Interviewer: How does the starting design, a 70-residue minibinder, sit on its target, a DUF1579 domain-containing protein from a Deltaproteobacteria bacterium?

The target is: MSDRRALMTAHEAEAALARLNFVLGEWRIVGRLHEAPVTGICAARRALNGAFVEVHEQVYGASGELEYEDLCVYAYNEQYHELEVHQFTAPSSHAAFLALALESGPGVRWAPRTTLAPLVRLQPHESGVGFTEEVWHADSPTADVYLRFLPR

The starting binder is: MRRFRKLGKVSDEDFQSFWDIINAYAYGGRELTEEDIALLRRVNKEEYGFTDEQVEENFARLFEFRASRQ

A model of the two together, with the target as the first chain:
């Protein structure tokens, strides 16, 4: 009985993490934070025997200053039967967000369980090359942050 | 957390404290002081522009989440 439940949970976790297969690899970033153009780099991989997806982003402003650097760790939450993301930034902190798989198509959306914002959407680009990240901070008609991830 | 700023109207220190306090309460067992609650409310309003109803919804979500994790 416990072995069968463990096998079902492992299948659920793998199916959930596979929803992120489109982010795996090494990418260059172009986009904007609000109205400010940015560039950057990203590396994403399966970690700890495939139990997690790690996404490391470094994003720079037009003058070359680092706008942000973070590490996002995606894991399957057995209690809620959903993906969650944990974000670590230097120098300060960890923010835990839970991804909600609200789409029937490709991509994922996630938001903190503790606040109404931000809402993040990761989606394969319609061209079939790379993916996008969009961030909304309220019921805005357009994303406040738009990042395009392209093959390096 | 810069990509999560909306209006840019609170200091970097206050914005960072906002998330640090939320996470310490939600996952780390910290209790919220009156000062913490005032900061959380202020960032909700000044950085994100939430209405009073939305702020109360955010507090309800936070309290319910903490309770669910024991």
């Amino acid at each position: 009985m416990s072995d069968r439940r463990a096998l079902m949970t492992a299948h659920e976790a793998e199916a959930a993490l596979a929803r992120l297969n489109f982010v795996l690899g090494e990418w260059r970033i172009v986009g904007r934070l609000h109205e400010a153009p940015v560039t950057g780099i990203c590396a994403a991989r399966r970690a700890l025997n495939g139990a997690f997806v790690e996404v490391h982003e470094q994003v720079y402003g037009a003058s070359g200053e680092l706008e942000y650097e973070d590490l996002c760790v995606y894991a399957y939450n057995e209690q809620y039967h959903e993906l969650e993301v944990h974000q670590f930034t230097a120098p300060s902190s960890h923010a835990a967000f839970l991804a909600l798989a609200l789409e029937s198509g490709p991509g994922v959306r996630w938001a903190p369980r503790t606040t109404l914002a931000p809402l993040v959407r990761l989606q394969p680009h319609e061209s079939g090359v790379g993916f996008t990240e969009e961030v909304w901070h309220a019921d805005s008609p357009t994303a406040d942050v738009y990042l395009r991830f392209l093959p390096r | 957390m810069r990509r999560f700023r909306k209006l840019g109207k609170v200091s970097d220190e206050d914005f960072q404290s906002f998330w640090d306090i939320i996470n310490a309460y939600a996952y780390g067992g910290r209790e919220l002081t009156e000062e913490d609650i005032a900061l959380l409310r202020r960032v909700n309003k000044e950085e994100y522009g939430f209405t009073d109803e939305q702020v109360e919804e955010n507090f309800a979500r936070l309290f319910e989440f903490r309770a669910s994790r024991q």

Designer: The structures and effects described here come from a prediction model, not measurement, and real binding may differ. The binder's opening loop lies against the target's strands, where Arg3 forms salt bridges with target Glu57, Asp70 and Glu133, and Phe4 nestles against target Phe97, Trp110 and Pro118. The first helix runs past target Ser92 to Phe97, while the third covers the target loop from Arg113 to Leu116.

Interviewer: What comes of Met1→Phe + Arg3→Tyr + Gln54→Leu in the binder?

Designer: This variant is predicted to weaken binding. Phe1 reaches target Ser92, and Tyr3 trades three salt bridges for packing and a hydrogen bond to target Glu133. In the third helix, Leu54 only grazes target Leu116, where glutamine rested. No single change can be blamed.

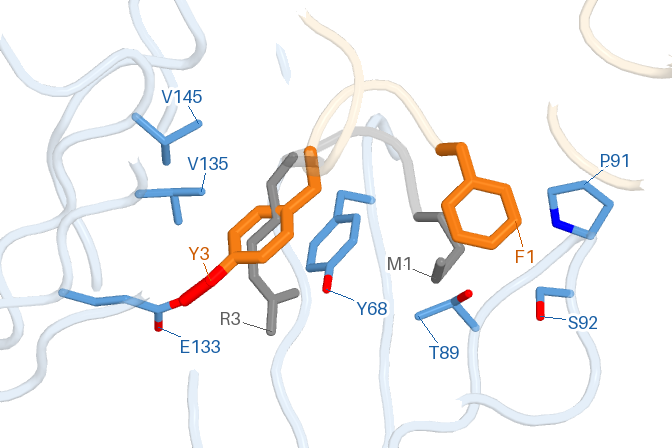
Arg3→Tyr and Met1→Phe, with old side chains gray, new ones orange, and target residues including Tyr68, Ser92 and Glu133 blue. Throughout, dashed lines are the polar contacts of just the one model drawn; the discussion ignores those that don't recur across predictions.

Interviewer: And Phe4→Leu + Arg61→Ala?

Designer: The pair is predicted to impair binding, and the binder cannot be placed reliably. Losing the ring beside target Trp110, or the long side chain along target Thr114 to Leu116, could plausibly cost packing.

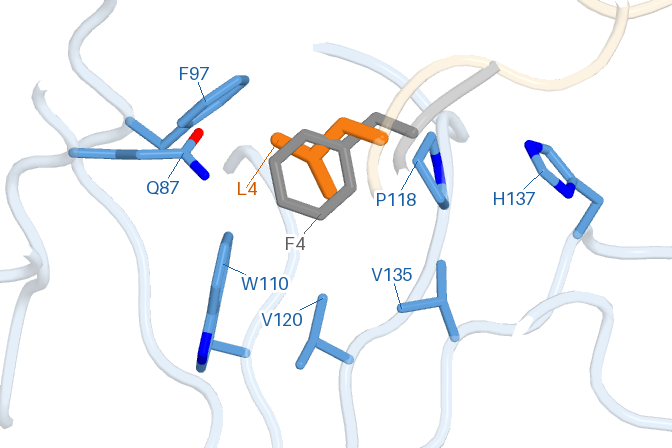
Phe4→Leu near target Phe97, Trp110 and Pro118.

Interviewer: What about Ile22→Val + Arg69→Met?

Designer: These are predicted to be harmless, but bring no gain and are not kept. In the first helix, the smaller Val22 still meets target Thr114. Near the binder's end, Arg69 only brushes target Asn77 and Tyr80, so there may be little to lose when methionine makes no lasting contact.

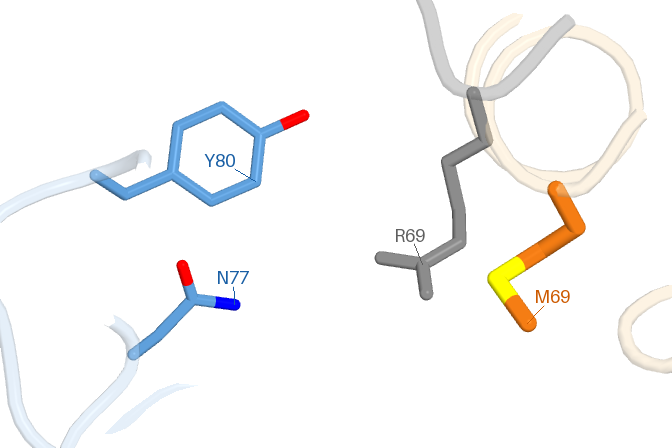
Arg69→Met near target Asn77 and Tyr80.

Interviewer: How does Arg3→Tyr + Leu62→Lys fare?

Designer: It is predicted to weaken binding greatly, with no dependable bound arrangement. It removes Arg3's salt bridges and puts a charge where Leu62, in the third helix, lies against target Thr114. Either might contribute.

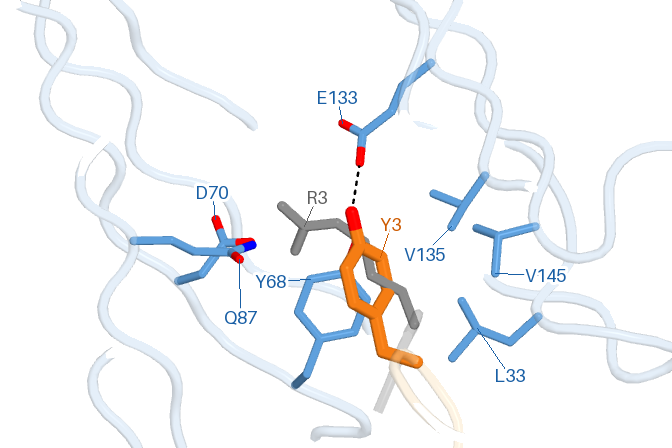
Arg3→Tyr near target Tyr68, Asp70 and Glu133.

Interviewer: And Leu7→Asn + Gln54→Leu + Arg61→Ala?

Designer: Together they are predicted to be harmful. Loop position 7 has no stable contact either way. Leu54 lets go of target Leu116, and Ala61 scarcely reaches target Thr114, where arginine spanned three residues. Binder Tyr48, Phe50 and Asn58 also lose contacts, suggesting a looser hold on that target loop.

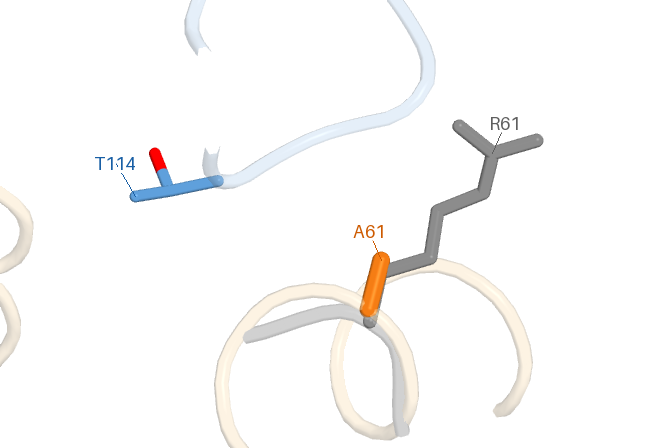
Arg61→Ala near target Thr114, with the old binder laid onto the new pose.

Interviewer: What does Met1→Phe + Arg3→Tyr + Asn44→Tyr do?

Designer: It is predicted to improve binding and becomes the parent sequence, on which further changes are made. Phe1, like methionine, skims target Gln87. Tyr3 gives up the salt bridges and rests on target Leu33 and Tyr68, while Tyr44 brings a previously uninvolved second-helix position just within reach of target Thr115. Binder Arg61 gains hydrogen bonds to the backbone of target Pro112 and Arg113, which may help. The first variant shared Phe1 and Tyr3, so the difference lies with position 44, 54 or both.

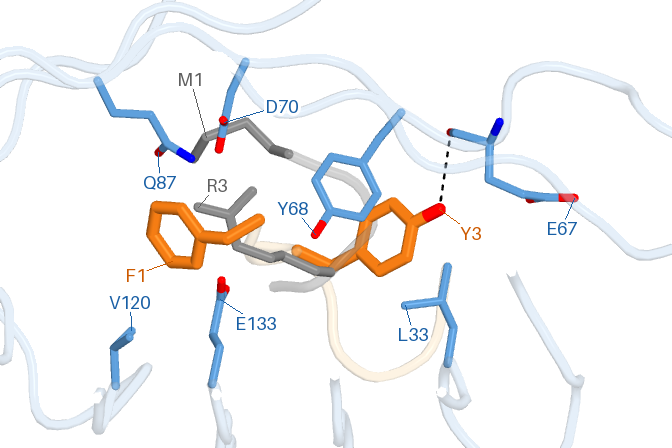
Arg3→Tyr and Met1→Phe near target Leu33, Tyr68 and Gln87.

Interviewer: What about Leu62→Glu + Phe65→Ile?

Designer: This is predicted to impair binding severely, and no trustworthy placement emerges. In the parent sequence both residues cover target Thr114, with Phe65 also against target Arg113. Adding a charge and removing a ring may spoil that patch.

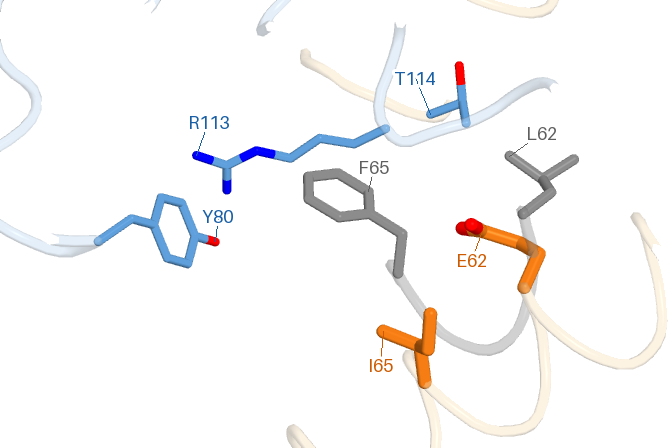
Leu62→Glu and Phe65→Ile laid onto the earlier design's pose, near target Tyr80, Arg113 and Thr114.

Interviewer: And Arg2→Ala alone?

Designer: It is predicted to strengthen binding greatly, and joins the parent sequence. Arg2, originally paired with target Glu67, has no lasting partner by this stage. Ala2 tucks against target Trp110, and its backbone hydrogen-bonds to target Tyr68, Gln87 and Glu133. Neighbouring Phe1 now reaches target Val23, Val55 and Tyr74. The small side chain probably lets the binder's tip settle deeper, burying that ring among hydrophobic residues.

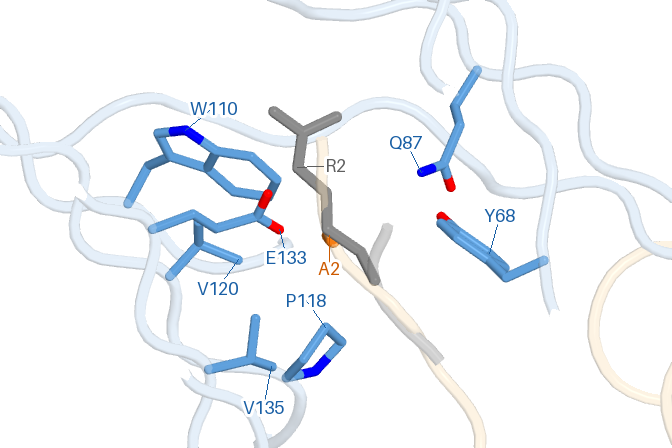
Arg2→Ala near target Tyr68, Gln87, Trp110 and Glu133.

Interviewer: What happens with Asn23→Met?

Designer: The change is predicted to be very harmful. Both side chains, in the first helix, only graze target Ala96 and Phe97, so local contacts don't explain it. Farther away, binder Phe1 and Ala2 each lose a backbone hydrogen bond, which may reflect a shifted fit.

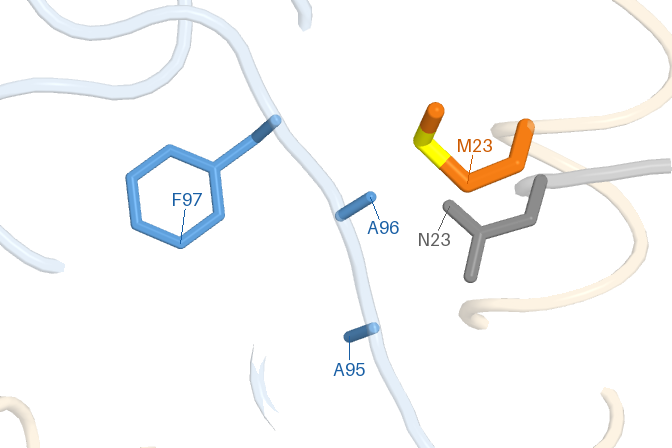
Asn23→Met near target Ala95, Ala96 and Phe97.

Interviewer: And Leu62→Ser?

Designer: Serine is predicted to weaken binding. It replaces leucine's packing against target Thr114 with hydrogen bonds to that residue's backbone, and binder Ala2 loses target Trp110. Nonpolar cover seems worth more here than added hydrogen bonds, consistent with the lysine and glutamate variants.

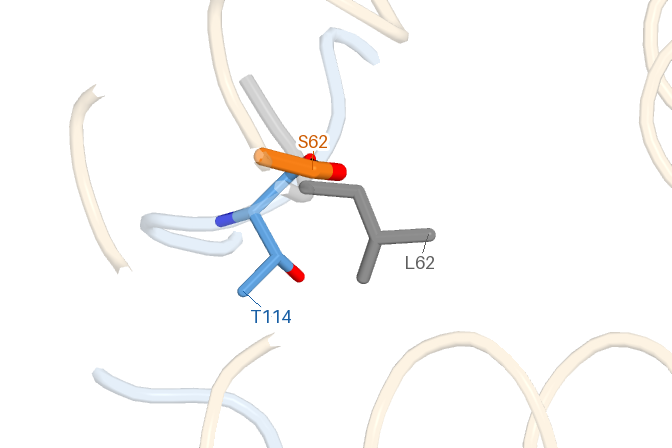
Leu62→Ser beside target Thr114.

Interviewer: How about Tyr3→Val + Arg61→Gln + Arg69→His?

Designer: That combination is predicted to impair binding sharply. Val3 meets target Val85 and Trp110 instead of Leu33, Tyr68 and Val145, while binder Ala2 loses that tryptophan, suggesting a rearranged tip. Gln61 lacks arginine's bond to target Pro112, and His69 turns a salt bridge with target Glu82 into a hydrogen bond. Their separate costs are unknown.

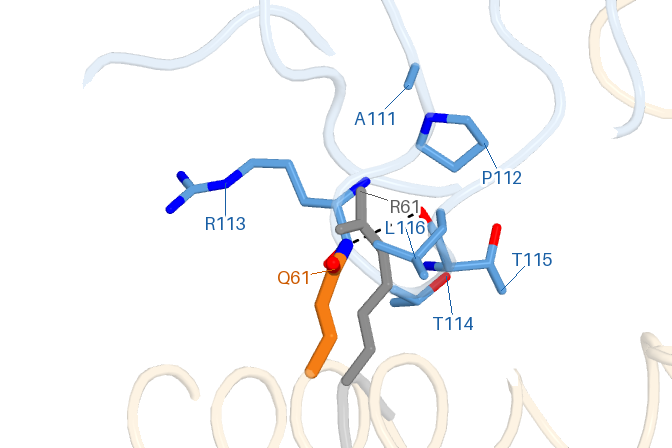
Arg61→Gln beside target Ala111 to Leu116.

Interviewer: And Arg61→Val + Arg69→Gln?

Designer: These are predicted to be harmful. Val61 still touches target Thr114 and Thr115, but its side chain cannot donate hydrogen bonds to the loop's backbone. Gln69 bonds to target Tyr80 and forfeits the salt bridge with target Glu82. Both losses may matter.

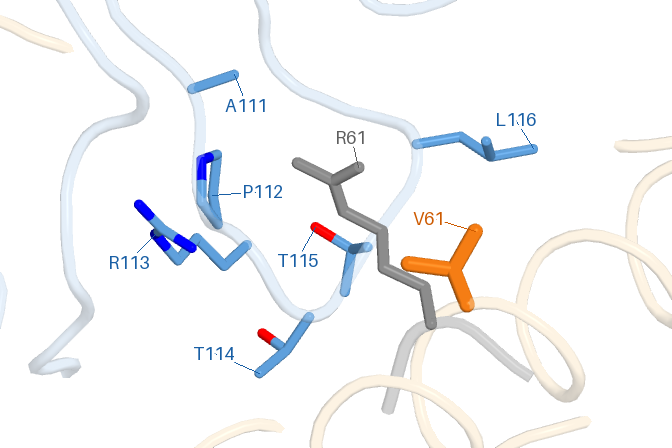
Arg61→Val beside target Ala111 to Leu116.

Interviewer: What does Ala26→Gly + Gln54→Leu do?

Designer: The pair is predicted to improve binding, and both enter the parent sequence. Their own contacts don't show why: Gly26, in the first helix, drops a faint contact with target Thr114, and position 54 stays marginal at target Leu116. Elsewhere, binder Phe1 gains target Glu57 and binder Phe4 gains target Ala96, so the benefit may be indirect. Leu54 also appeared in two poorer variants and cannot be credited alone.

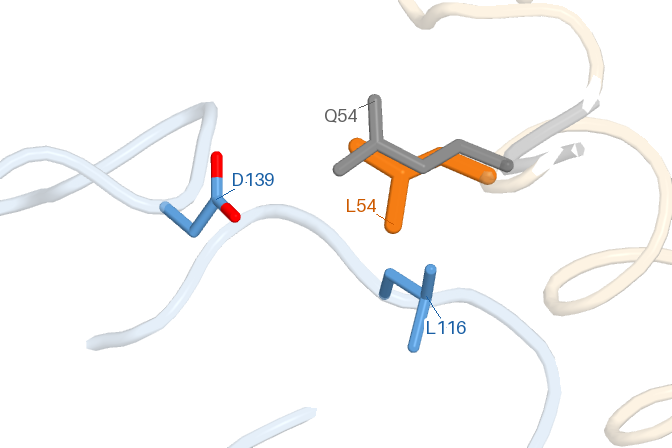
Gln54→Leu near target Leu116 and Asp139.

Interviewer: What about Phe65→Leu?

Designer: It is predicted to weaken binding markedly. Leucine keeps contact with target Arg113 and Thr114 but misses target Ala99. The ring's reach and flat face appear important, which also fits the earlier isoleucine variant.

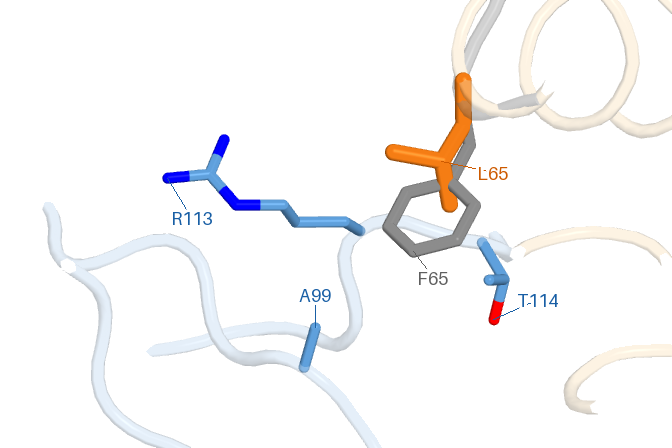
Phe65→Leu near target Ala99, Arg113 and Thr114.

Interviewer: And Tyr27→Trp?

Designer: Tryptophan is predicted to be very harmful, leaving the binder's position uncertain. Tyr27, in the first helix, lies against target Tyr80 and Phe97. The larger ring may not fit there, or the hydroxyl may be missed.

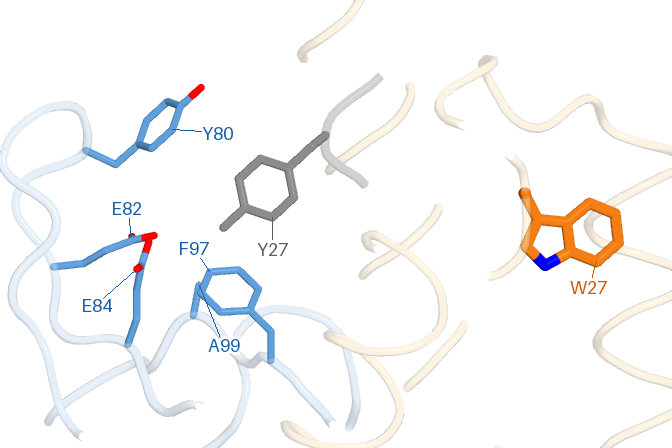
Tyr27→Trp laid onto the earlier design's pose, near target Tyr80, Glu84 and Phe97.

Interviewer: How does Ala2→His + Lys6→Leu fare?

Designer: This variant is predicted to impair binding. His2 meets target Pro118 and Val120 instead of Trp110 and loses the backbone bond to target Glu133. Leu6 abandons lysine's contacts with target His34 and His137. Either could loosen the opening loop.

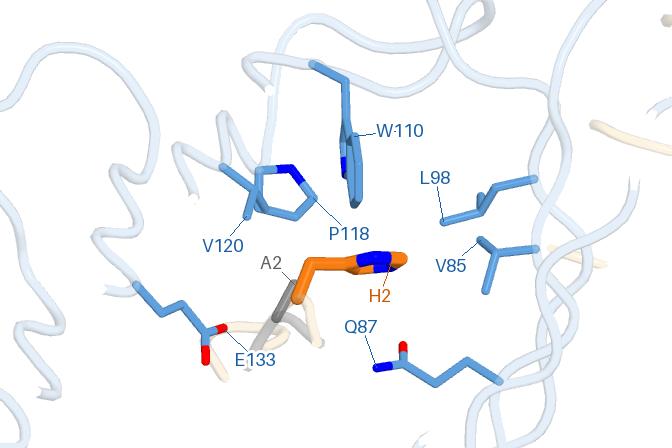
Ala2→His near target Trp110, Pro118, Val120 and Glu133.

Interviewer: And Phe1→Leu + Ala2→His?

Designer: They are predicted to weaken binding greatly. Phe1 fills a pocket lined by target Val23, Val55, Tyr74, Leu122, Phe131 and Phe149, whereas Leu1 merely brushes target Tyr68. His2 moves to target Leu33, without alanine's backbone bonds. The tip appears to leave the pocket, through the lost ring, the added bulk or both.

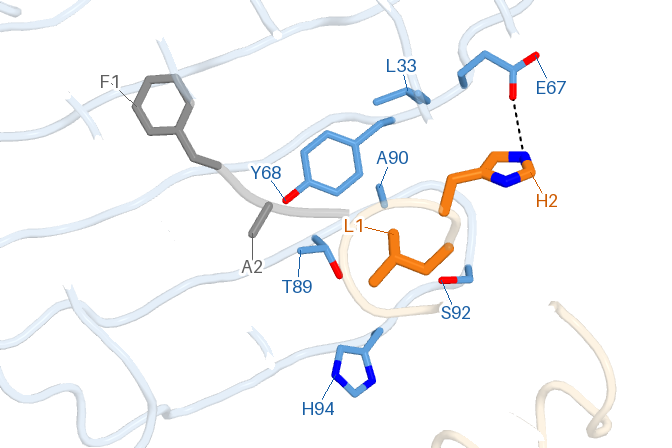
Phe1→Leu and Ala2→His near target Leu33 and Tyr68, with the old binder laid onto the new pose.

Interviewer: Which design is best overall?

Designer: The one carrying Met1→Phe + Arg2→Ala + Arg3→Tyr + Ala26→Gly + Asn44→Tyr + Gln54→Leu. This set is predicted to strengthen binding greatly over the start, with a confidently modelled interface.

Its sequence is: FAYFRKLGKVSDEDFQSFWDIINAYGYGGRELTEEDIALLRRVYKEEYGFTDELVEENFARLFEFRASRQ

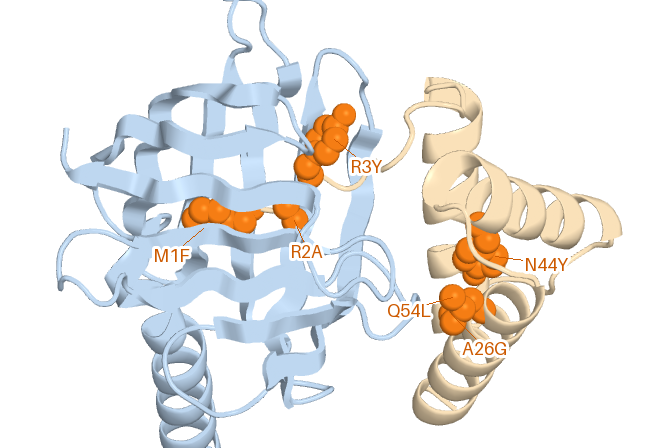
The final complex, with the target pale blue, the binder pale orange, and side chains that differ from the start as orange spheres.

Interviewer: So what does this target want from a binder?

Designer: The predictions favor an opening loop seated deep against the strands: Phe1 in the hydrophobic pocket, a small Ala2 whose backbone can hydrogen-bond, and aromatic Tyr3 and Phe4 alongside. In the first helix, they prefer the short, polar Asn23, which in the final design bonds to the backbone of target Phe97, and Tyr27 against target Tyr80. In the third, they favor Arg61 donating hydrogen bonds to the target loop's backbone, with nonpolar Leu62 and aromatic Phe65 covering target Thr114. Binder Arg69 may add support through target Glu82.

Single changes argue against arginine at binder position 2, methionine at 23, tryptophan at 27, serine at 62 and leucine at 65. Combined changes suggest, less firmly, avoiding histidine at 2, a charge at 62, a shorter side chain at 61, and swapping the rings at 1, 3 or 4 for smaller aliphatic side chains.